Student: The target is a GNAT family N-acetyltransferase from Actinomycetes.

Target sequence: MRRKRTAGASREPTPARGTLVHVSYDSPAARELTRALHAEQRATYGRADDPEATEPAEFAPPKGAFLVVVRPGGAALACGGWRTAAGATAEIKRMYVSPAARGHGLGSHILAALESDARSHGMTRVILETGVRNLAALALYTRRGYAPIAPYVAGRDPRVNRALGKPLVAGG

Starting nanobody, numbered sequentially along the chain: QVQLVESGGGLVQAGGSLRLSCAASGFTFDDAVMYWYRQAPGKEREWVAAILWGDGDTEYADSVKGRFTISRDNAKNTVYLQMNSLKPEDTAVYYCYVLLRGDYWGQGTQVTVSA

The two are predicted to dock like this:
Amino acid sequence: MRRKRTAGASREPTPARGTLVHVSYDSPAARELTRALHAEQRATYGRADDPEATEPAEFAPPKGAFLVVVRPGGAALACGGWRTAAGATAEIKRMYVSPAARGHGLGSHILAALESDARSHGMTRVILETGVRNLAALALYTRRGYAPIAPYVAGRDPRVNRALGKPLVAGG
Amino acid sequence: QVQLVESGGGLVQAGGSLRLSCAASGFTFDDAVMYWYRQAPGKEREWVAAILWGDGDTEYADSVKGRFTISRDNAKNTVYLQMNSLKPEDTAVYYCYVLLRGDYWGQGTQVTVSA
């Protein structure tokens, strides 16, 4: 499979690189990034969920996690979290890469870490929602083995919002 | 309007090969992710393979990795599924699917793999 391949080409890695850290959802870095995501969603779709209406405990171990990528000097580059949906199903939320840090694989890096963390806490499936017009997100999730699934939130407009899913069990 | 028409299904012996085709129209094919799904009798429809726009990246369900290959011909607005080393467990109706501003499915094509 193509994903086993190491890209021989390197890039200018340093400014977009950083350290992946677990943080509280209400930490300064998480707030900065989720507020930026909110502003971008409002600009793109005319509305967006208030990130501060979500209880931080939803993204706390062992039932969830929130991750950020920070570079030396503390600048926050990217984030994402998972929370328990139903049973052993994890839901990915709040995926964001700041515009200046895009194109360097940070979204894939965070998503892989979230999947690994969820699996280590007994989750066997991961689900998420994304905008049907968000081609960058769709490409990211498709490359990571996500595929369209039946909607899991009542009342979603399928012309705007779609559900994707992927098993987390090894080998499968 | 959006149309997806599968062809190439049939009866084949275990170990054999088939190539499915899906002719697409009514949308900008080159910009779309194309998917194959299948549904065996009494089972839920399951994802089989995906191919990103252009001649982009492909992904496969674990059950078909190494045996199936998805490809696309953007000049013909057609996506293919080459199925090798077929097993009786691959018996299903195979569906072409595209995610746009809604769900769009083909009518499906039957693949039957005899022991």

Tutor: Every structure and outcome here comes from computation rather than measurement.

Student: Suppose the binder gets L52F and R101T. L52 rests against target A139, T142 and R143, while R101 touches target R159 near R133. What happens to binding?

Tutor: It is predicted to weaken, so the start remains our reference, the best design so far. No reliable pose emerges. Phenylalanine may crowd the target helix, but either swap could be responsible.

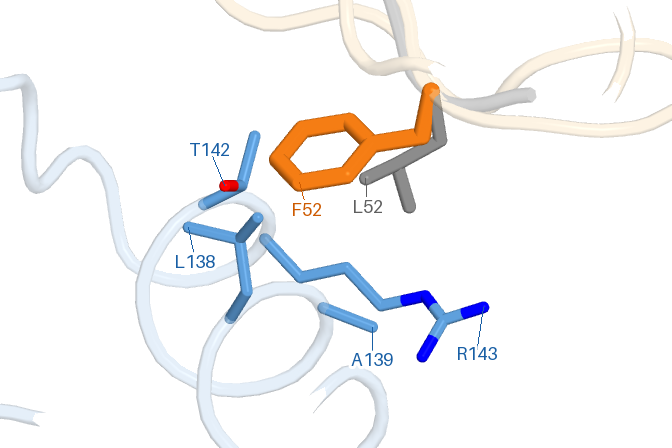
L52F overlaid near target A139, T142 and R143, with the old side chain gray, the new orange and target residues blue. Dashes in these pictures mark polar contacts in a single prediction; only those that persist from model to model count as bonds in the text.

Student: Take D57W, L99V and R101W. D57 forms a salt bridge with target R143, L99 touches target P148 and R162, and R101 meets target R159. I claim this binds better. Agree?

Tutor: Disagree; predicted binding is worse, and the placement is uncertain. Losing the salt bridge is one plausible cost.

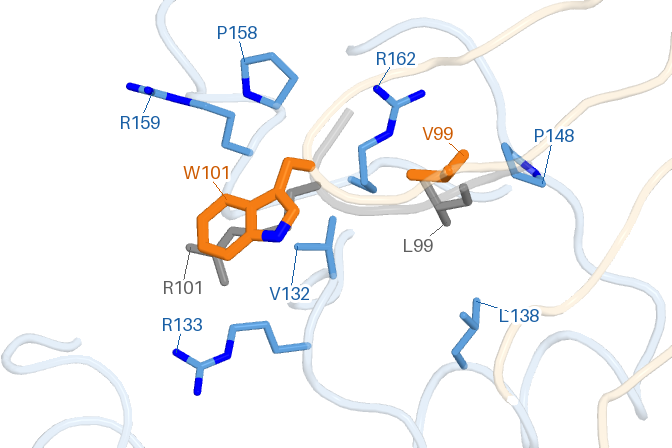
L99V and R101W overlaid near target P148, R159 and R162.

Student: True or false: V33I with R101Y weakens binding. V33 touches target L138, and R101 lies by target R133 and R159.

Tutor: False, predicted binding strengthens, and this becomes the reference. In CDR1, I33 still touches L138. In CDR3, Y101 contacts target V132, R133 and R159 and hydrogen-bonds to R133. Removing a positive charge beside these arginines probably helps, though I33 may contribute.

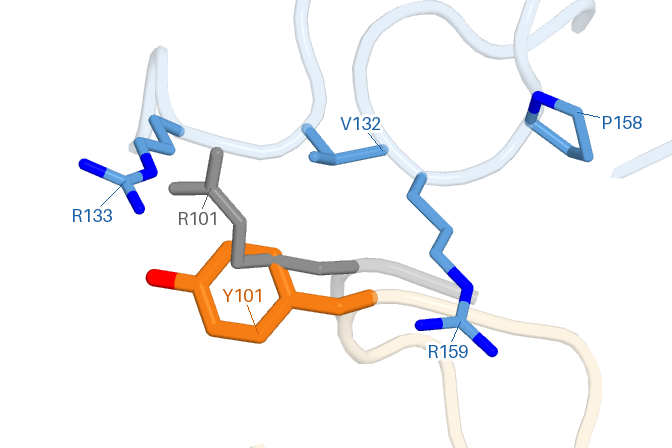
R101Y beside target V132, R133 and R159.

Student: Classify D55N with Y101Q as affinity-enhancing, reducing or neutral. D55, in CDR2, has no stable target contact, while Y101 has those just described.

Tutor: Enhancing, by prediction, so both swaps join the reference. N55 still has no steady partner, Q101 keeps only target R159, and binder I33 gains target T142. With the tyrosine's hydrogen bond gone, the contacts don't readily explain the gain.

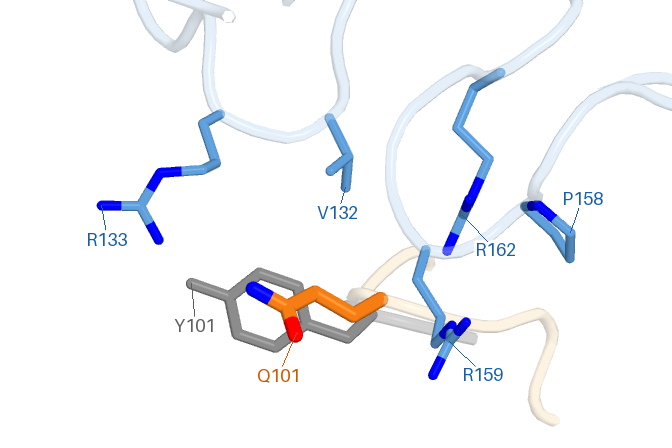
Y101Q beside target V132, R133 and R159.

Student: How would W53S, L99Q and G102D change engagement? W53 covers target L135 and A139, L99 meets target P148 and R162, and G102's backbone hydrogen-bonds to that arginine.

Tutor: Modelled engagement weakens greatly, leaving no dependable pose. Serine and glutamine may give up useful nonpolar packing.

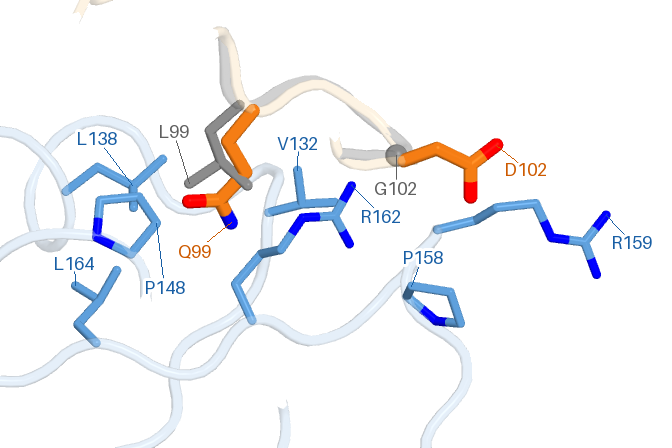
L99Q and G102D overlaid near target P148 and R162.

Student: Suppose we introduce G102E and D103Y. G102 bonds to target R162, which binder D103 now only grazes. What happens?

Tutor: Binding is expected to fall sharply, and the new contacts are unclear. Glycine permits backbone shapes that other residues resist, so replacing it may distort CDR3.

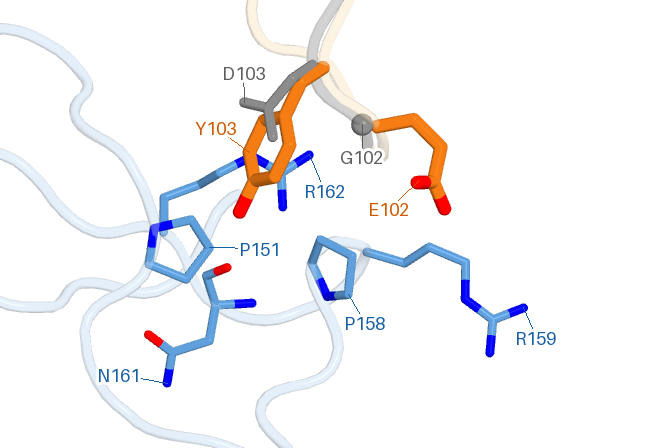
G102E and D103Y overlaid near target R159, N161 and R162.

Student: D57Q and L99Q replace the salt bridge partner of target R143 and the leucine against target P148 and R162. My claim is better binding. Agree?

Tutor: Disagree; computed binding is much worse, with no trustworthy pose. Glutamine lacks aspartate's charge and is more polar than leucine, so both sites could suffer.

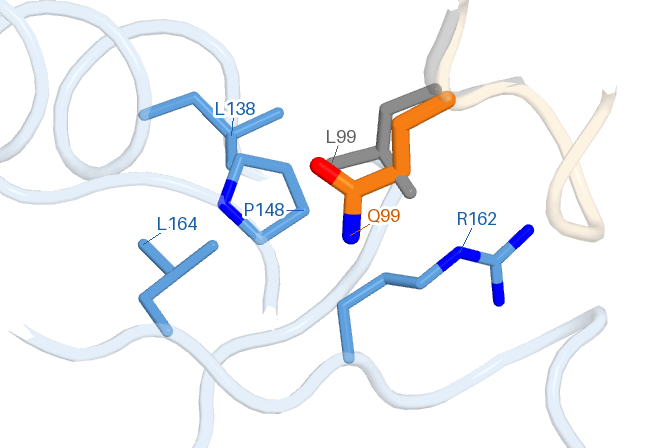
L99Q overlaid near target L138, P148 and R162.

Student: True or false: L52F with G102R makes a weaker binder. L52 lies on target A139, T142 and R143, and G102 bonds to target R162.

Tutor: True, far weaker in the prediction. The geometry is unresolved, but the ring may be too bulky, and the new arginine could repel R162.

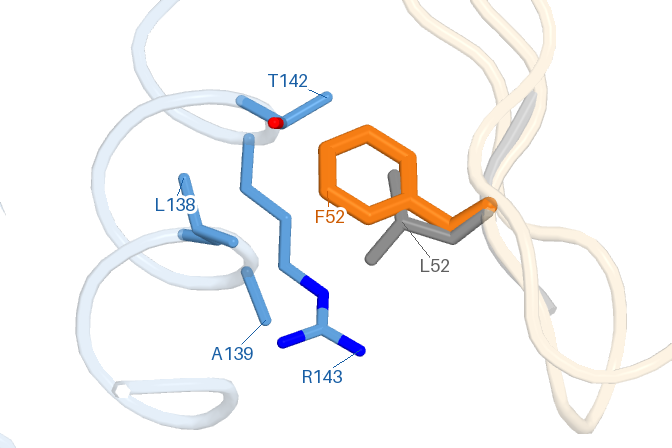
L52F overlaid near target A139, T142 and R143.

Student: How would you classify D57W with L100Y? D57 pairs with target R143, and L100 brushes target V132 and R162.

Tutor: Strongly affinity-reducing, as modelled. No clear pose appears, although tryptophan cannot supply the lost negative charge, which may matter.

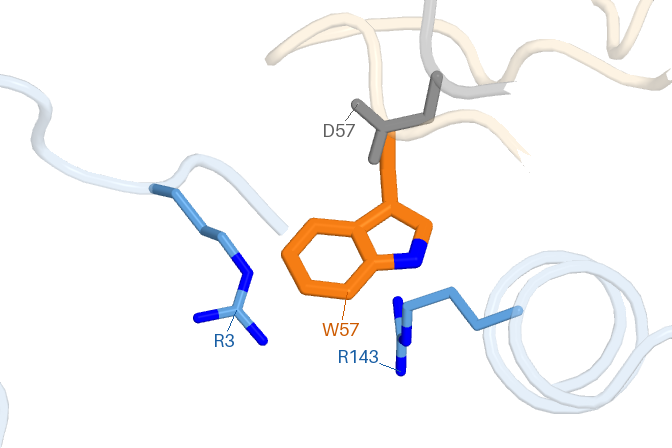
D57W with target R3 and R143.

Student: How would I33V, L52D and Y97D alter engagement? I33 touches target L138 and T142, L52 sits on the same helix, and Y97 meets target P148.

Tutor: Predicted engagement drops steeply, without a settled placement. The aspartates put charges at packing sites, where shedding their water is probably costly.

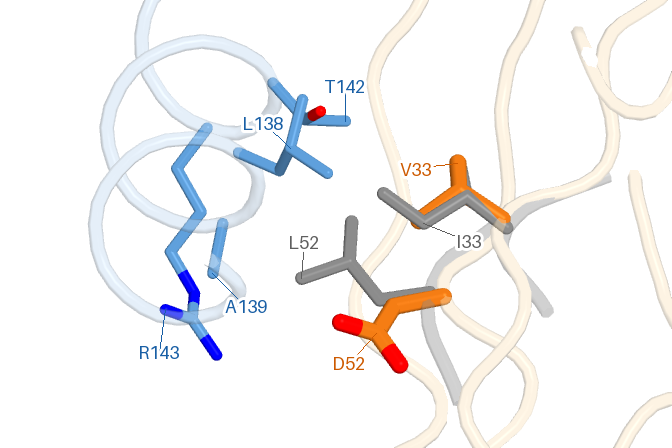
I33V and L52D overlaid near target L138, T142 and R143.

Student: Suppose CDR3 takes L99F and L100R. L99 contacts target P148 and R162, and L100 skims target V132 and R162. What follows?

Tutor: Much weaker predicted binding, with uncertain contacts. Phenylalanine might not fit, and arginine adds positive charge near an already positive patch.

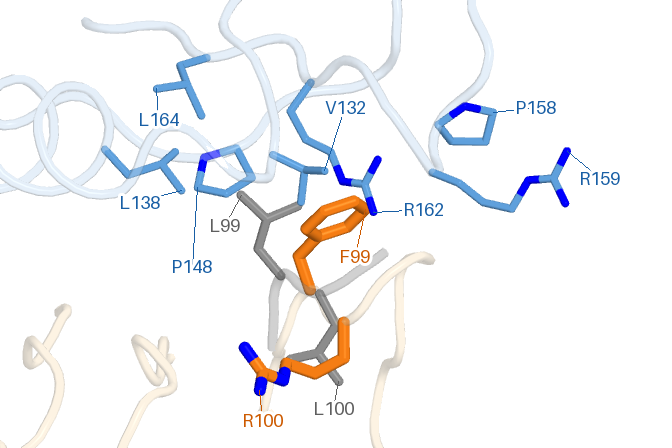
L99F and L100R overlaid near target V132, P148 and R162.

Student: Consider L100E and Q101W, where L100 lightly touches target V132 and R162 and Q101 leans on target R159. I claim an improvement. Agree?

Tutor: Disagree; it is predicted to bind worse. E100 only grazes R162, W101 keeps R159, and binder I33 loses target T142. The larger ring finds no new partner, and the binder may shift against the helix.

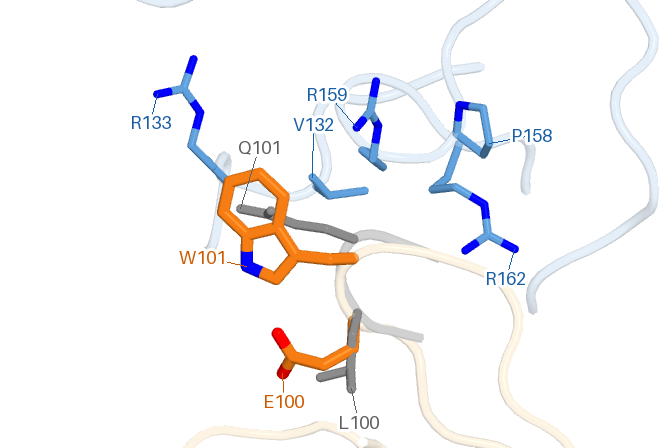
L100E and Q101W beside target V132, R159 and R162.

Student: True or false: I33V, L52N and G102E weaken binding. I33 and L52 meet the target helix around T142, and G102 bonds to target R162.

Tutor: True, and the computed loss is large. Without a credible pose, I can only suggest poorer helix packing and a strained CDR3.

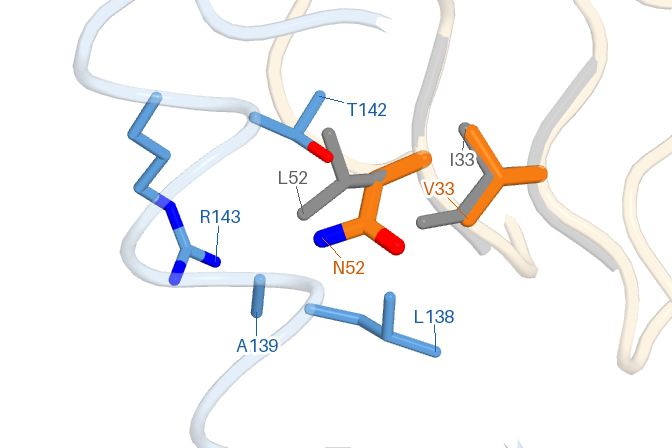
I33V and L52N overlaid near target L138, A139 and T142.

Student: Classify I33F with G102S. I33 sits against target L138 and T142, and G102 has its backbone bond to target R162.

Tutor: Predicted to be strongly affinity-reducing, with the contacts unresolved. Perhaps even serine disturbs the loop, or phenylalanine overfills the space beside the helix.

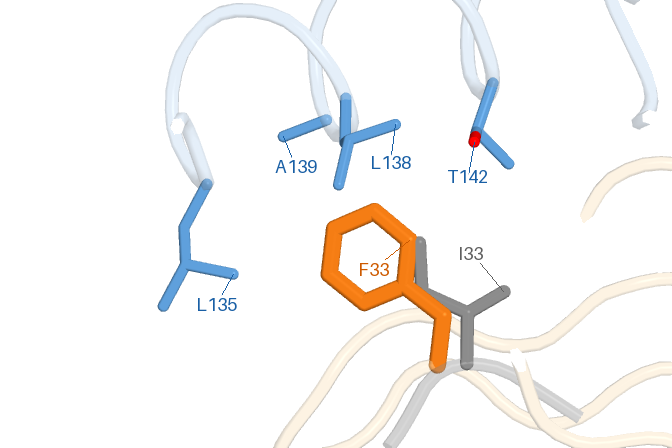
I33F beside target L135, L138, A139 and T142.

Student: How would Y35I, L100M and Q101E affect engagement? Y35 lies against target A147 and P148, L100 brushes target V132 and R162, and Q101 touches target R159.

Tutor: It weakens greatly in the model, and no pose is convincing. Glutamate near R159 sounds attractive, but losing the tyrosine's broad packing may outweigh any benefit.

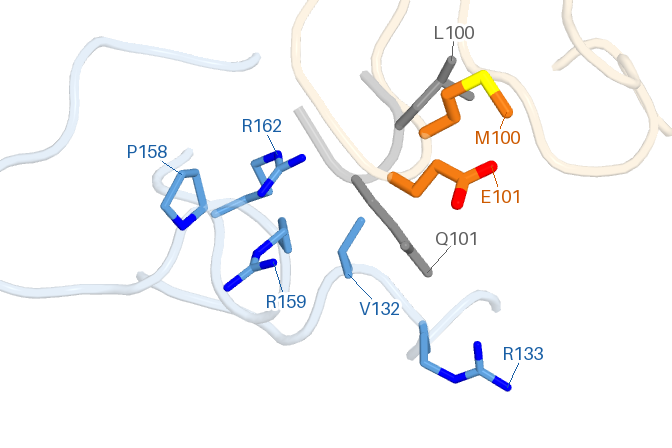
L100M and Q101E overlaid near target V132, R159 and R162.

Student: Suppose we make M34L, L52N and L99P. M34 has no steady target contact, L52 touches target A139, T142 and R143, and L99 meets target P148 and R162. What happens?

Tutor: Expected binding is far weaker, so the reference stays. The placement is uncertain, but asparagine may pack poorly on the helix, and proline could bend CDR3 unfavorably.

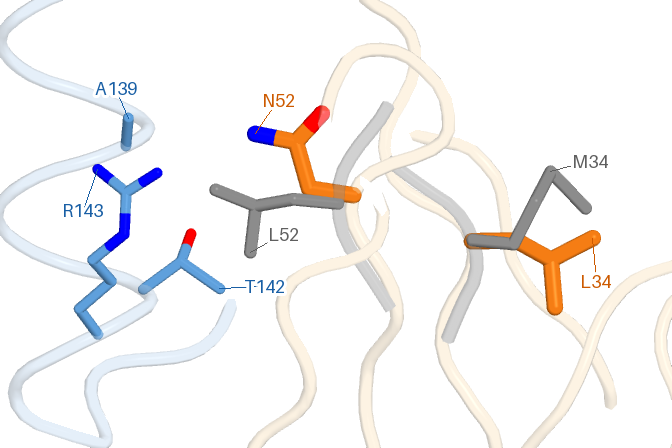
M34L and L52N overlaid near target A139, T142 and R143.

Student: Take W53Y, Y97F and L99T. W53 covers target L135 and A139, Y97 and L99 touch target P148, and L99 also meets target R162. I claim this binds better. Agree?

Tutor: Agree, predicted binding improves, and all three swaps are kept. Y53 only skims target L135, A139 and R143, while F97 retains P148. T99 keeps both of leucine's partners and adds a hydrogen bond to R162. Binder I33 gains target A139, and binder Y35 hydrogen-bonds to target T142. Threonine's compact shape and hydroxyl may suit this partly polar site, though no swap is tested alone.

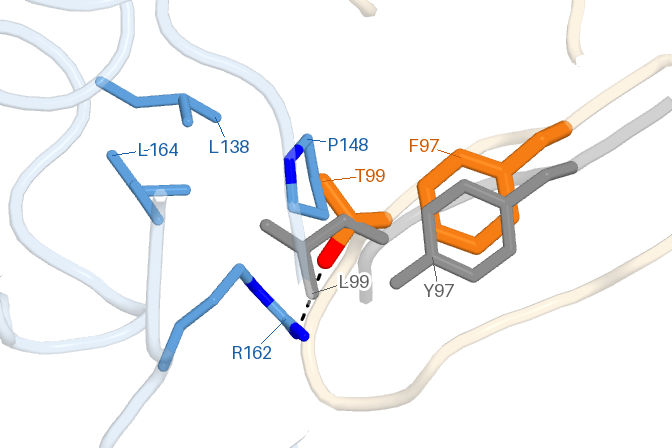
Y97F and L99T beside target L138, P148 and R162.

Student: Which design is best overall?

Tutor: That one, with far better predicted binding than the start. It carries V33I, W53Y, D55N, Y97F, L99T and R101Q.

Final sequence: QVQLVESGGGLVQAGGSLRLSCAASGFTFDDAIMYWYRQAPGKEREWVAAILYGNGDTEYADSVKGRFTISRDNAKNTVYLQMNSLKPEDTAVYYCFVTLQGDYWGQGTQVTVSA

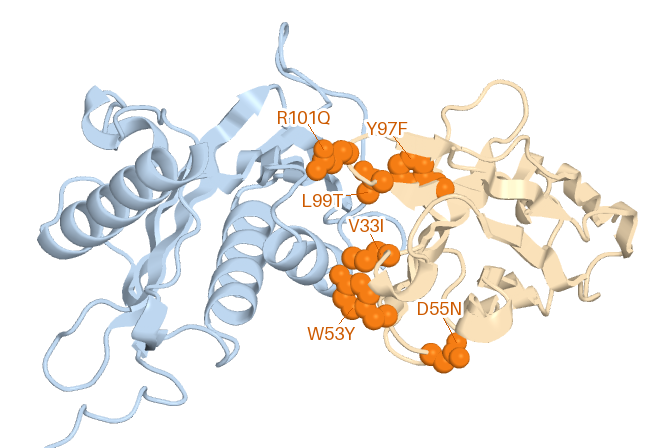
The final complex, with the target pale blue, the binder pale orange and side chains changed from the start as orange spheres.

Student: What does this target want from a binder?

Tutor: The predictions favor medium-sized aliphatic side chains, binder I33 and L52, against the target helix bearing L138, A139 and T142. Target R143 takes a salt bridge from binder D57, with binder E59 alongside. Around target A147 and P148, they favor the binder aromatics Y35, F97 and framework W47, while framework Y37 hydrogen-bonds to the P148 backbone. Target R162 takes hydrogen bonds from binder T99 and the L100 backbone, and neutral glutamine suits binder position 101.

They disfavor designs that remove binder D57 or Y35, put phenylalanine at 33, 52 or 99, make 52 polar, or add arginine to CDR3. Polarity alone seems insufficient at 99, since both glutamine designs fare badly. Every design replacing G102 also loses heavily. Because the swaps come in groups, these preferences for single positions remain inferences.